Mutating an antibody against a winged helix DNA-binding protein

The target is a winged helix DNA-binding protein from Solirubrobacter: MAIEAILRAGRAAIDELHRRLAERGHPDVRPAHGYAFQAIGADGTTASALGERLNVTKQAAGQMVDELTRLGYVTREPDPADGRRRLVQLTPRGVDCLRASADVFEEIVAEWRARGDDVDAAVAALTGLTDLYGGALRPIW

The starting antibody Fv, with heavy (HC) and light (LC) chains each numbered sequentially: VH: EVQLQQSGPELVKPGASVKISCKASGYISDFSPAHWVKQSHGKSLEWVGYTRAAFGQTGYNQKFKSKATLTLDNSSRTAYMELRSLTSEDSAVYYCVRLVGFFRRFAKLYWGQGTTLTVSS VL: DIKMTQSPSSMYASLGERVTITCKASQGIYEALSWFQQKPGKSPKTLIYRSDRLMDGVPSRFSGSGSGQDYSLTISSLEYEDMGIYYCLQSFKRRLTFGAGTKLELK

Co-folded model of the target and the binder:
């Protein structure tokens, strides 16, 4: 019961995030895209470095960049510091998507608290579980 | 609420090295960078650099590139800054700063209590 | 680097007075701006994050506003404990940059 509840809650939160992002002008964003936006950041990165950060092949990273470019979330621009390099950078739409995502997470947590649930106790218990086994957040949401 | 606990004050001689720690209480997202800030006498604030667990990223202010080494032990939620080849110009209060949240640039920002470094001949 | 131009550099104000401090970024920063206070001999304390969100435990007399390049911090009714130096900080890019500070003194 406990492990199933954790998995269902995580999925429910991520599904609700994307449902609300769609309402806010981001209907084509998938969970993997959100992780990519975080890896690209405001300073940008090369497609090769993006592949390393996402733990995918250079080819797969390139395909994701092409898709995000078509959707208007990123561009490839010459690196001002090294004209031989192309930097993948977030467009204003990409930054807006990250900003909207932060808003939605705050809303979801506020709605959870409004039920009367002790969210802080839940987070503490989940932290205790992760402290037992360690691990890093992986990009599958 | 996150609390950042830094290691205690250091009094060292020129040429030595020192390693300052910053431990975070509670849950810390892998996306939460640990920044280091130097505050010299006269109250100017200088960004030293940052590190974070997500993506294995570390970045430095060019001024501090040869002076500082930043590391992060994510399992203990402890960030470290090592300062080398110390001179009297390195005497300052050093703060760790964390942007605590999944969407780091929009997240709450917390300060450690500071670590006073005095480099004295 | 994103330059943060903060004004005024210092000011005197009376108890109960409304105080406003401004900060201008050299480019848009999408509300990734924090305000913090530092008292002599003390560590900094964040008051506002994300332009207009209060940190827990910060009195409601503090408020923030702004977008794009222009941001402000307002204290609606100054209290004795509000004396100190106030700074803005942008977190939009990896490198944090800071305003030069505003020293707020009791008149």
């Amino acid at each position: 019961m406990a492990i199933e509840a954790i998995l269902r809650a995580g999925r429910a939160a991520i599904d609700e995030l994307h449902r609300r992002l769609a309402e806010r002008g981001h209907p084509d964003v998938r969970p993997a895209h959100g992780y990519a936006f975080q890896a690209i950041g405001a300073d940008g990165t090369t497609a090769s470095a993006l592949g390393e950060r996402l733990n995918v092949t250079k080819q797969a990273a390139g395909q994701m960049v092409d898709e995000l470019t078509r959707l208007g979330y990123v561009t490839r621009e010459p690196d001002p510091a090294d004209g031989r390099r192309r930097l993948v950078q977030l467009t204003p739409r990409g930054v807006d998507c990250l900003r909207a995502s932060a808003d939605v997470f705050e809303e979801i947590v506020a709605e959870w608290r409004a039920r009367g649930d002790d969210v802080d106790a839940a987070v503490a218990a989940l932290t205790g579980l992760t402290d037992l086994y360690g691990g890093a957040l992986r990009p599958i949401w | 609420e996150v609390q950042l606990q830094q290691s205690g004050p250091e009094l060292v001689k020129p040429g030595a090295s020192v390693k300052i720690s910053c431990k975070a209480s509670g849950y810390i997202s892998d996306f939460s960078p640990a920044h280091w800030v130097k505050q010299s006498h006269g109250k100017s604030l200088e960004w030293v650099g940052y590190t974070r667990a997500a993506f294995g990223q570390t970045g430095y202010n060019q001024k501090f590139k040869s002076k500082a080494t930043l590391t992060l032990d994510n399992s203990s939620r402890t960030a470290y800054m090592e300062l080398r080849s110390l001179t009297s110009e390195d005497s300052a209060v050093y703060y760790c700063v964390r942007l605590v949240g999944f969407f780091r640039r929009f997240a709450k920002l917390y300060w450690g209590q500071g670590t006073t470094l005095t480099v004295s001949s | 680097d994103i330059k943060m131009t903060q004004s005024p550099s210092s000011m005197y104000a009376s108890l109960g007075e409304r105080v406003t401090i401004t900060c201008k970024a050299s480019q848009g920063i999408y509300e990734a701006l924090s305000w913090f206070q530092q008292k002599p001999g003390k560590s900094p304390k964040t008051l506002i994050y994300r332009s207009d969100r209060l940190m827990d435990g910060v009195p409601s007399r503090f408020s923030g506003s702004g977008s794009g390049q222009d941001y402000s911090l307002t204290i609606s009714s100054l209290e004795y404990e509000d004396m100190g130096i106030y700074y803005c900080l942008q977190s939009f890019k990896r490198r944090l940059t800071f305003g030069a500070g505003t020293k707020l003194e009791l008149k």

All structures and binding outcomes here come from prediction, not measurement.

1. Is the HC R104I mutant, in CDR-H3, a weaker or stronger partner for the target? Stronger, the prediction suggests. HC Arg104 has no lasting contact, and isoleucine only grazes target Gln38. So little contact hardly explains the gain, though shedding an unpaired charge may help. The mutation is kept.

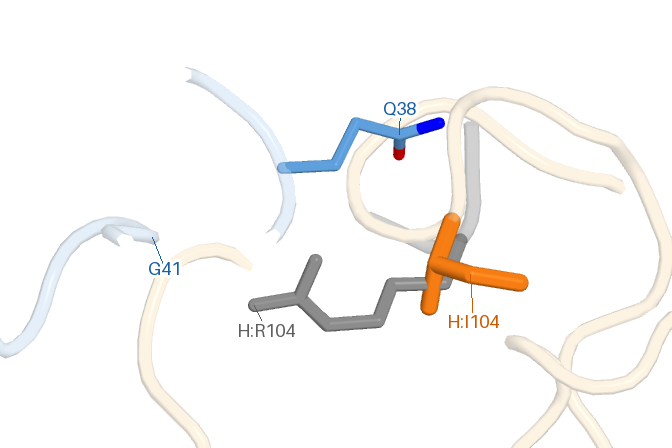
HC R104I beside target Gln38 and Gly41, with the old side chain gray, the new one orange and the target blue. Here and below, any dashes link polar atoms that lie close in one sampled model; the discussion ignores those that don't recur across predictions.

2. Is the LC Y30E mutant, in CDR-L1, going to bind worse? Yes, worse, as modelled. The tyrosine lies against target Val95 and Arg99, while glutamate keeps only Val95 and forms no salt bridge with the arginine. LC Phe92 also loses Val95. A broad ring probably covers this helix surface better than a carboxylate, and tyrosine stays.

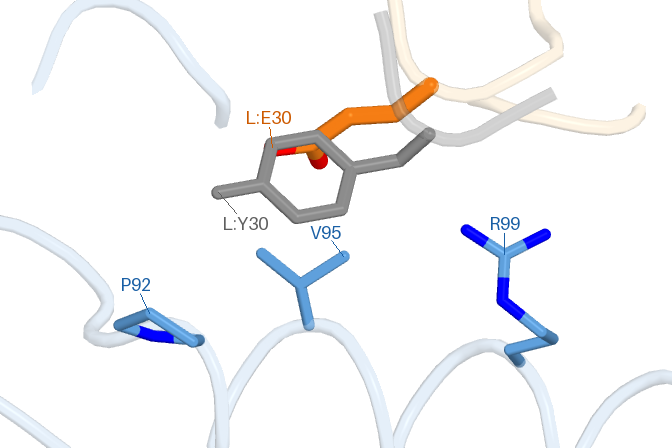
LC Y30E with target Pro92, Val95 and Arg99.

3. Compare the HC F31L mutant, in CDR-H1, with the best design so far: which binds more tightly? Neither; their predictions look equivalent. Phenylalanine reaches target Tyr35, Gln38 and Leu137, and the smaller leucine only Leu137. HC Phe55 meanwhile picks up Tyr35 as HC Phe102 loses it. The ring's extra reach seems dispensable, but the mutation is not adopted.

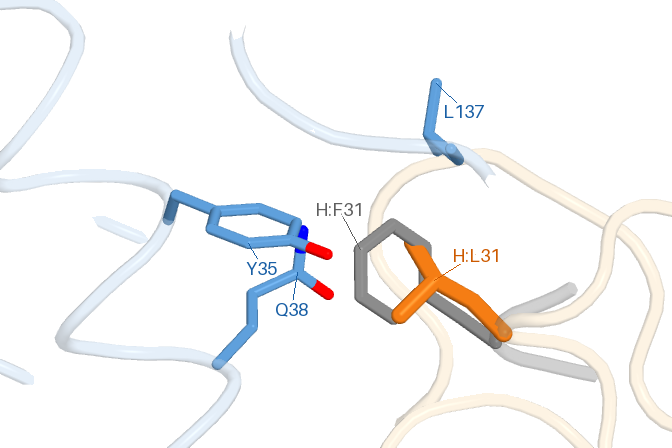
HC F31L with target Tyr35, Gln38 and Leu137.

4. Do HC F103L, LC Y30H and LC Y49K together make a weaker or stronger partner? Far weaker, by prediction. Beforehand, HC Phe103 sits against target Leu98, Ser101, Ala102 and Phe105, LC Tyr30 covers Val95 and Arg99, and framework LC Tyr49 hydrogen-bonds to Glu106. The mutant cannot be placed reliably on the target, so its contacts are unknown. Replacing three aromatic contacts at once may be too much, but no single mutation can be blamed. All are discarded.

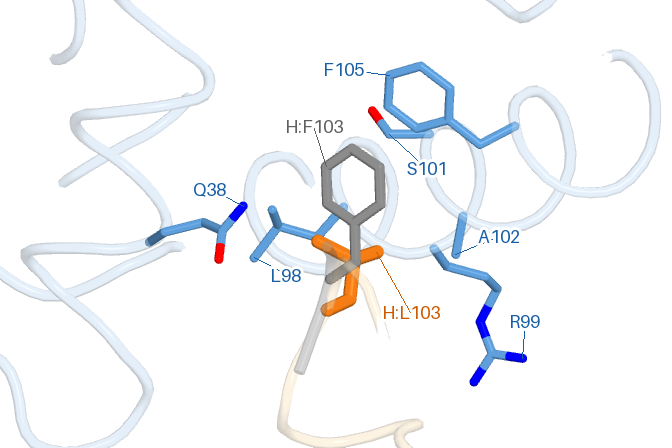
HC F103L with target Leu98, Ser101, Ala102 and Phe105.

5. Will the charge reversal LC E31K, in CDR-L1, make binding worse? No, it is predicted to be about equal. The salt bridge to target Arg99 disappears, and lysine finds no stable partner. However, LC Lys93 gains a bridge to target Asp43 and LC Tyr30 reaches Pro92. Either these compensate or the original bridge is worth little. Glutamate stays.

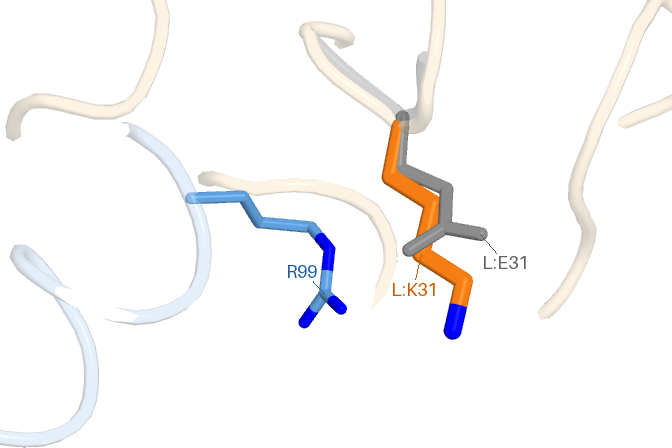
LC E31K with target Arg99.

6. Which binds more tightly, the HC F106T mutant or the best design so far? Neither, in the model. This CDR-H3 phenylalanine rests on target Leu98 and Arg99, whereas threonine meets Ala102. HC Arg52 gains a hydrogen bond to the target's Gln38 backbone, and LC Tyr49 loses its bond to Glu106. A large ring appears optional here, though the mutation is not taken up.

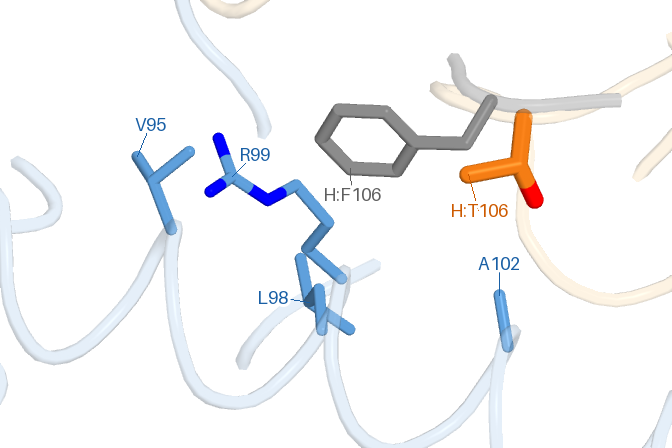
HC F106T with target Val95, Leu98, Arg99 and Ala102.

7. Is the LC R94T mutant, in CDR-L3, a weaker or stronger partner? Stronger, it appears from the model. Arginine forms a salt bridge and a backbone hydrogen bond with Asp43 in a target loop. Threonine trades these for a hydrogen bond to the same residue, and LC Lys93 gains one to the target's Ala42 backbone. A short polar side chain may suit this loop better than a long, flexible cation. The mutation is carried forward.

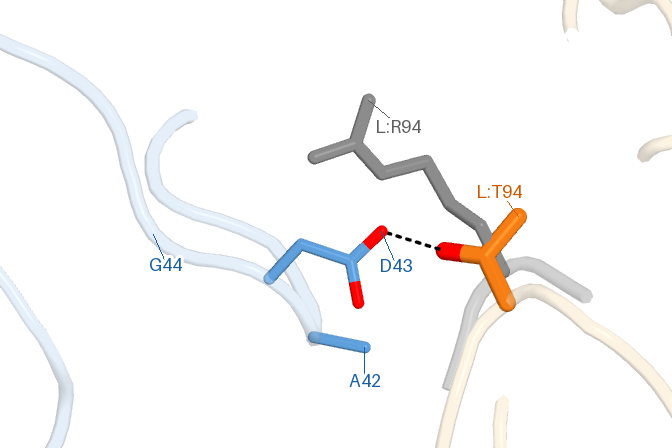
LC R94T with target Ala42, Asp43 and Gly44.

8. Is the LC S51A mutant, in CDR-L2, going to bind worse? No, about equally, says the prediction. Neither serine nor alanine keeps contact with the target, so removing the hydroxyl presumably changes little at the interface. Serine remains.

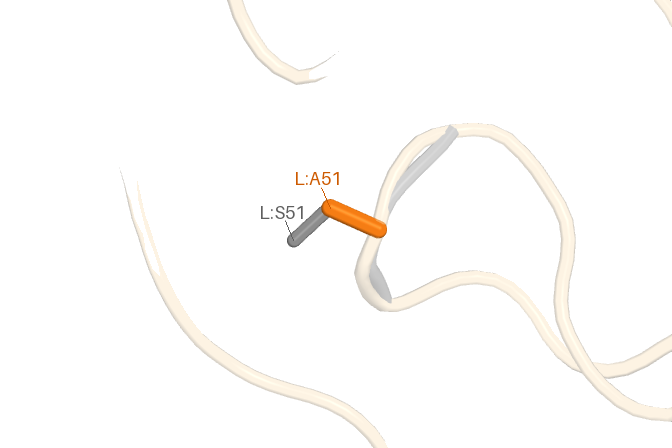
LC S51A, with no target residue near enough to draw.

9. Set the mutant combining HC F102P, HC F103V and LC E31D against the best design so far: which binds more tightly? The mutant is predicted to. HC Pro102 keeps the backbone hydrogen bond to target Gln38 and the contact with Phe105, but gives up Leu137. HC Val103 retains all four of phenylalanine's target neighbours and adds Trp141. LC Asp31 preserves the bridge to target Arg99 and also nestles against it. Proline and β-branched valine may stiffen CDR-H3 in a useful shape, though the credit cannot be divided. All three are kept.

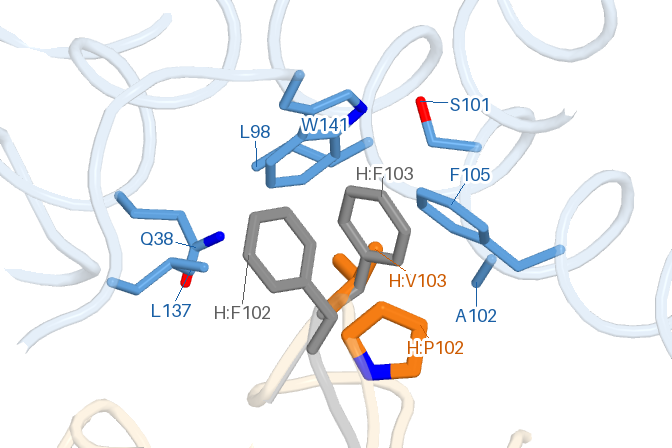
HC F102P and F103V with target Gln38, Leu98, Ser101, Ala102, Phe105, Leu137 and Trp141.

10. Does HC Y27H with HC F106G give a weaker or stronger partner? Apparently neither, as computed. In CDR-H1, histidine settles against target Thr127, which tyrosine only brushes. Glycine gives up phenylalanine's contacts with target Val95, Leu98 and Arg99. The antibody shifts position: HC Pro102 leaves target Gln38 and Phe105, while HC Gln57 gains Arg53 and HC Ile104 gains Ala42. New contacts may offset the lost ones. Neither mutation is adopted.

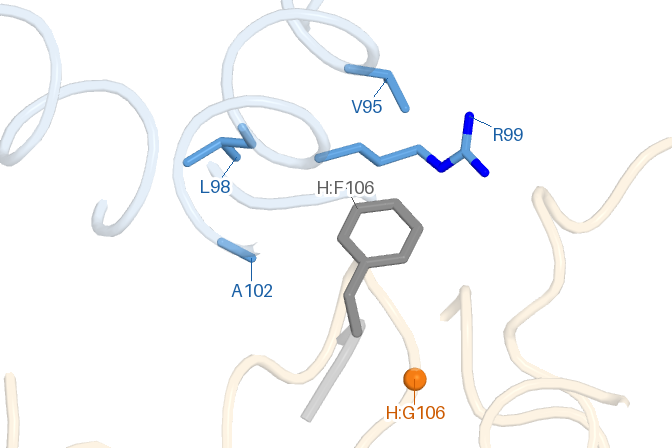
HC F106G with target Val95, Leu98, Arg99 and Ala102.

11. Is the mutant with HC V103L and LC R50K going to bind worse? Yes, far worse, according to the prediction. Leucine keeps valine's contacts except target Trp141. In CDR-L2, arginine bridges both target Asp103 and Glu106, while lysine, lacking the broad guanidinium group, holds only Asp103. These losses look modest for such a drop. Mutant 4 also carries HC Leu103, which makes it suspect, but it is never tested alone. Both mutations are dropped.

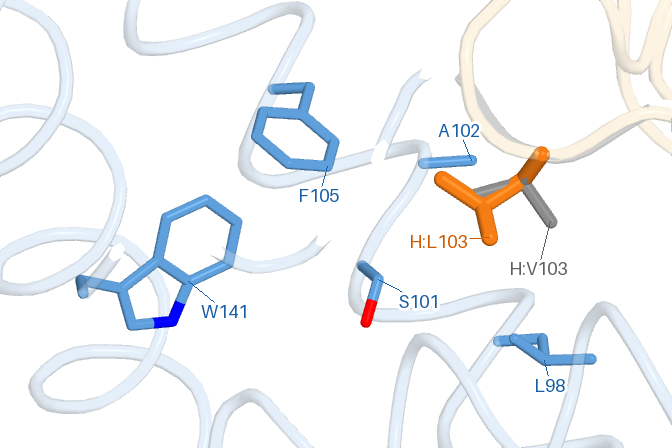
HC V103L with target Leu98, Ser101, Ala102, Phe105 and Trp141.

12. Which binds more tightly, the mutant with HC R105L and LC A32V or the best design so far? The mutant, in the model. HC Arg105 hydrogen-bonds to the target's Gly41 backbone and leans on Ala42; leucine lightly touches Ala42, Val95 and Leu98. LC position 32 stays off the target either way. HC Ile104 and LC Tyr30 gain backbone hydrogen bonds with target Gln38 and Arg99 respectively, although LC Asp31 loses its salt bridge and LC Arg50 comes close to the like-charged Arg99. Nonpolar side chains may seat the loops better, but neither mutation is isolated. Both are kept.

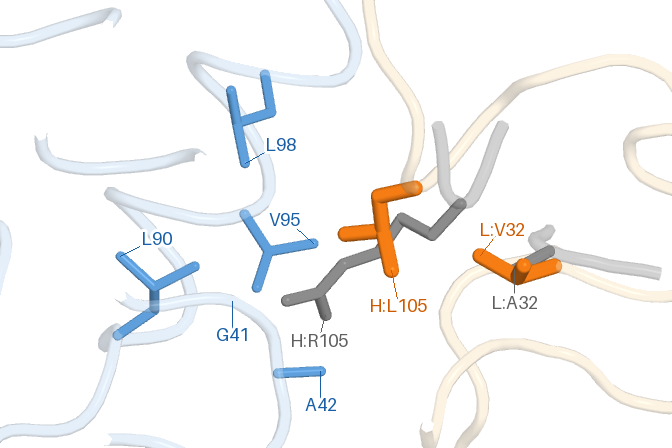
HC R105L and LC A32V with target Gly41, Ala42, Val95 and Leu98.

13. Is the framework mutant LC Y49R a weaker or stronger partner? Neither, the model suggests. Tyrosine's hydrogen bond to target Glu106 becomes a salt bridge, with no predicted benefit, perhaps because LC Arg53 already pairs with that carboxylate. Tyrosine stays.

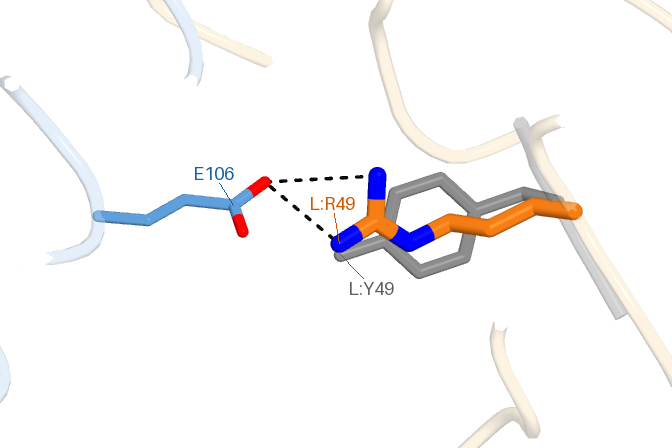
LC Y49R with target Glu106.

14. Will HC D30T, F31G and L109I together make binding worse? No, it is expected to be about equal. HC Thr30 keeps aspartate's contact with target Ala136 and its hydrogen bond to the Leu137 backbone. HC Gly31 loses target Tyr35 and only skims Pro139, and HC position 109 makes no lasting contact with either side chain. As in mutant 3, the ring of HC Phe31 seems expendable. None is carried forward.

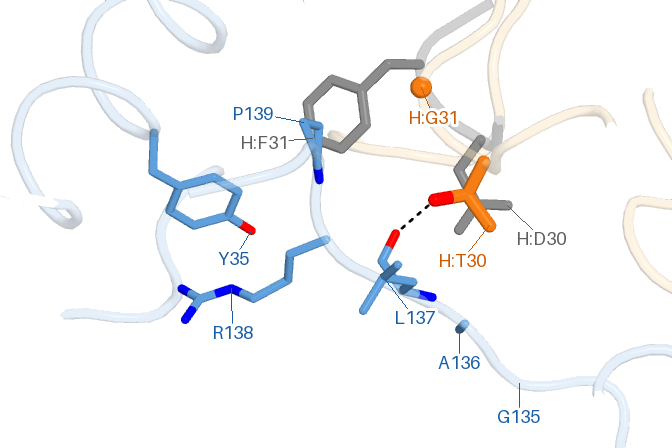
HC D30T and F31G with target Tyr35, Ala136, Leu137 and Pro139.

15. Compare the LC K93R mutant, in CDR-L3, with the best design so far: which binds more tightly? Neither; they are modelled as equivalent. Both cations hydrogen-bond to the target's Ala42 backbone, although arginine loses lysine's additional snug contact there. The shared bond may be what counts, and lysine stays.

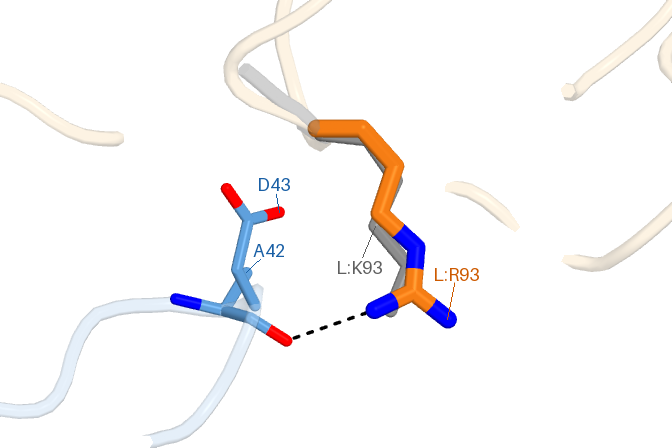
LC K93R with target Ala42 and Asp43.

The best design overall is mutant 12, predicted to bind far better than the start. It carries HC F102P, F103V, R104I and R105L, with LC E31D, A32V and R94T.

Its sequence: VH: EVQLQQSGPELVKPGASVKISCKASGYISDFSPAHWVKQSHGKSLEWVGYTRAAFGQTGYNQKFKSKATLTLDNSSRTAYMELRSLTSEDSAVYYCVRLVGPVILFAKLYWGQGTTLTVSS VL: DIKMTQSPSSMYASLGERVTITCKASQGIYDVLSWFQQKPGKSPKTLIYRSDRLMDGVPSRFSGSGSGQDYSLTISSLEYEDMGIYYCLQSFKTRLTFGAGTKLELK

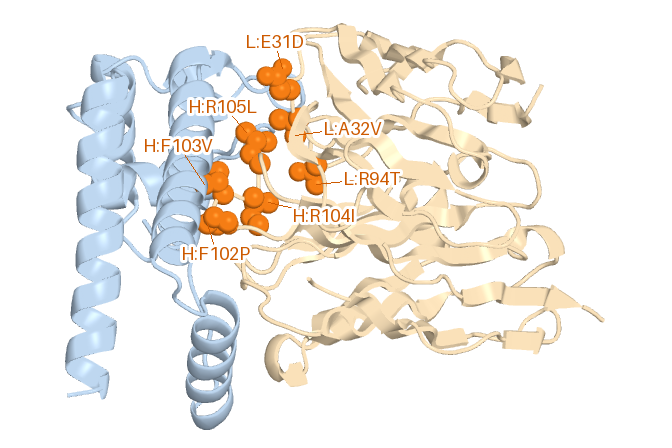
The final complex, with the target pale blue, the antibody pale orange and the mutated side chains as orange spheres.

What does this target want? The predictions favor a largely nonpolar CDR-H3, with compact HC Pro102 and Val103 against the helical patch of target Leu98, Ser101, Ala102 and Phe105, backbone hydrogen bonds to target Gln38, and aliphatic residues replacing arginine at HC 104 and 105. They favor tyrosine at LC 30 over target Val95 and Arg99, and a small hydrogen-bonding side chain at LC 94 facing target Asp43. The acidic target pair Asp103 and Glu106 is met by LC Arg50 and Arg53, while HC Phe55 covers target Ala39 and Arg53 and HC Arg77 pairs with target Asp131; of these antibody positions, only LC 50 is ever mutated.

The rings at HC 31 and 106 look negotiable, and a salt bridge is no guarantee of a predicted gain. The predictions argue against glutamate at LC 30 and against replacing several aromatic contacts in the way mutant 4 does. They also urge caution with leucine at HC 103 and lysine at LC 50, although both appear only alongside other mutations.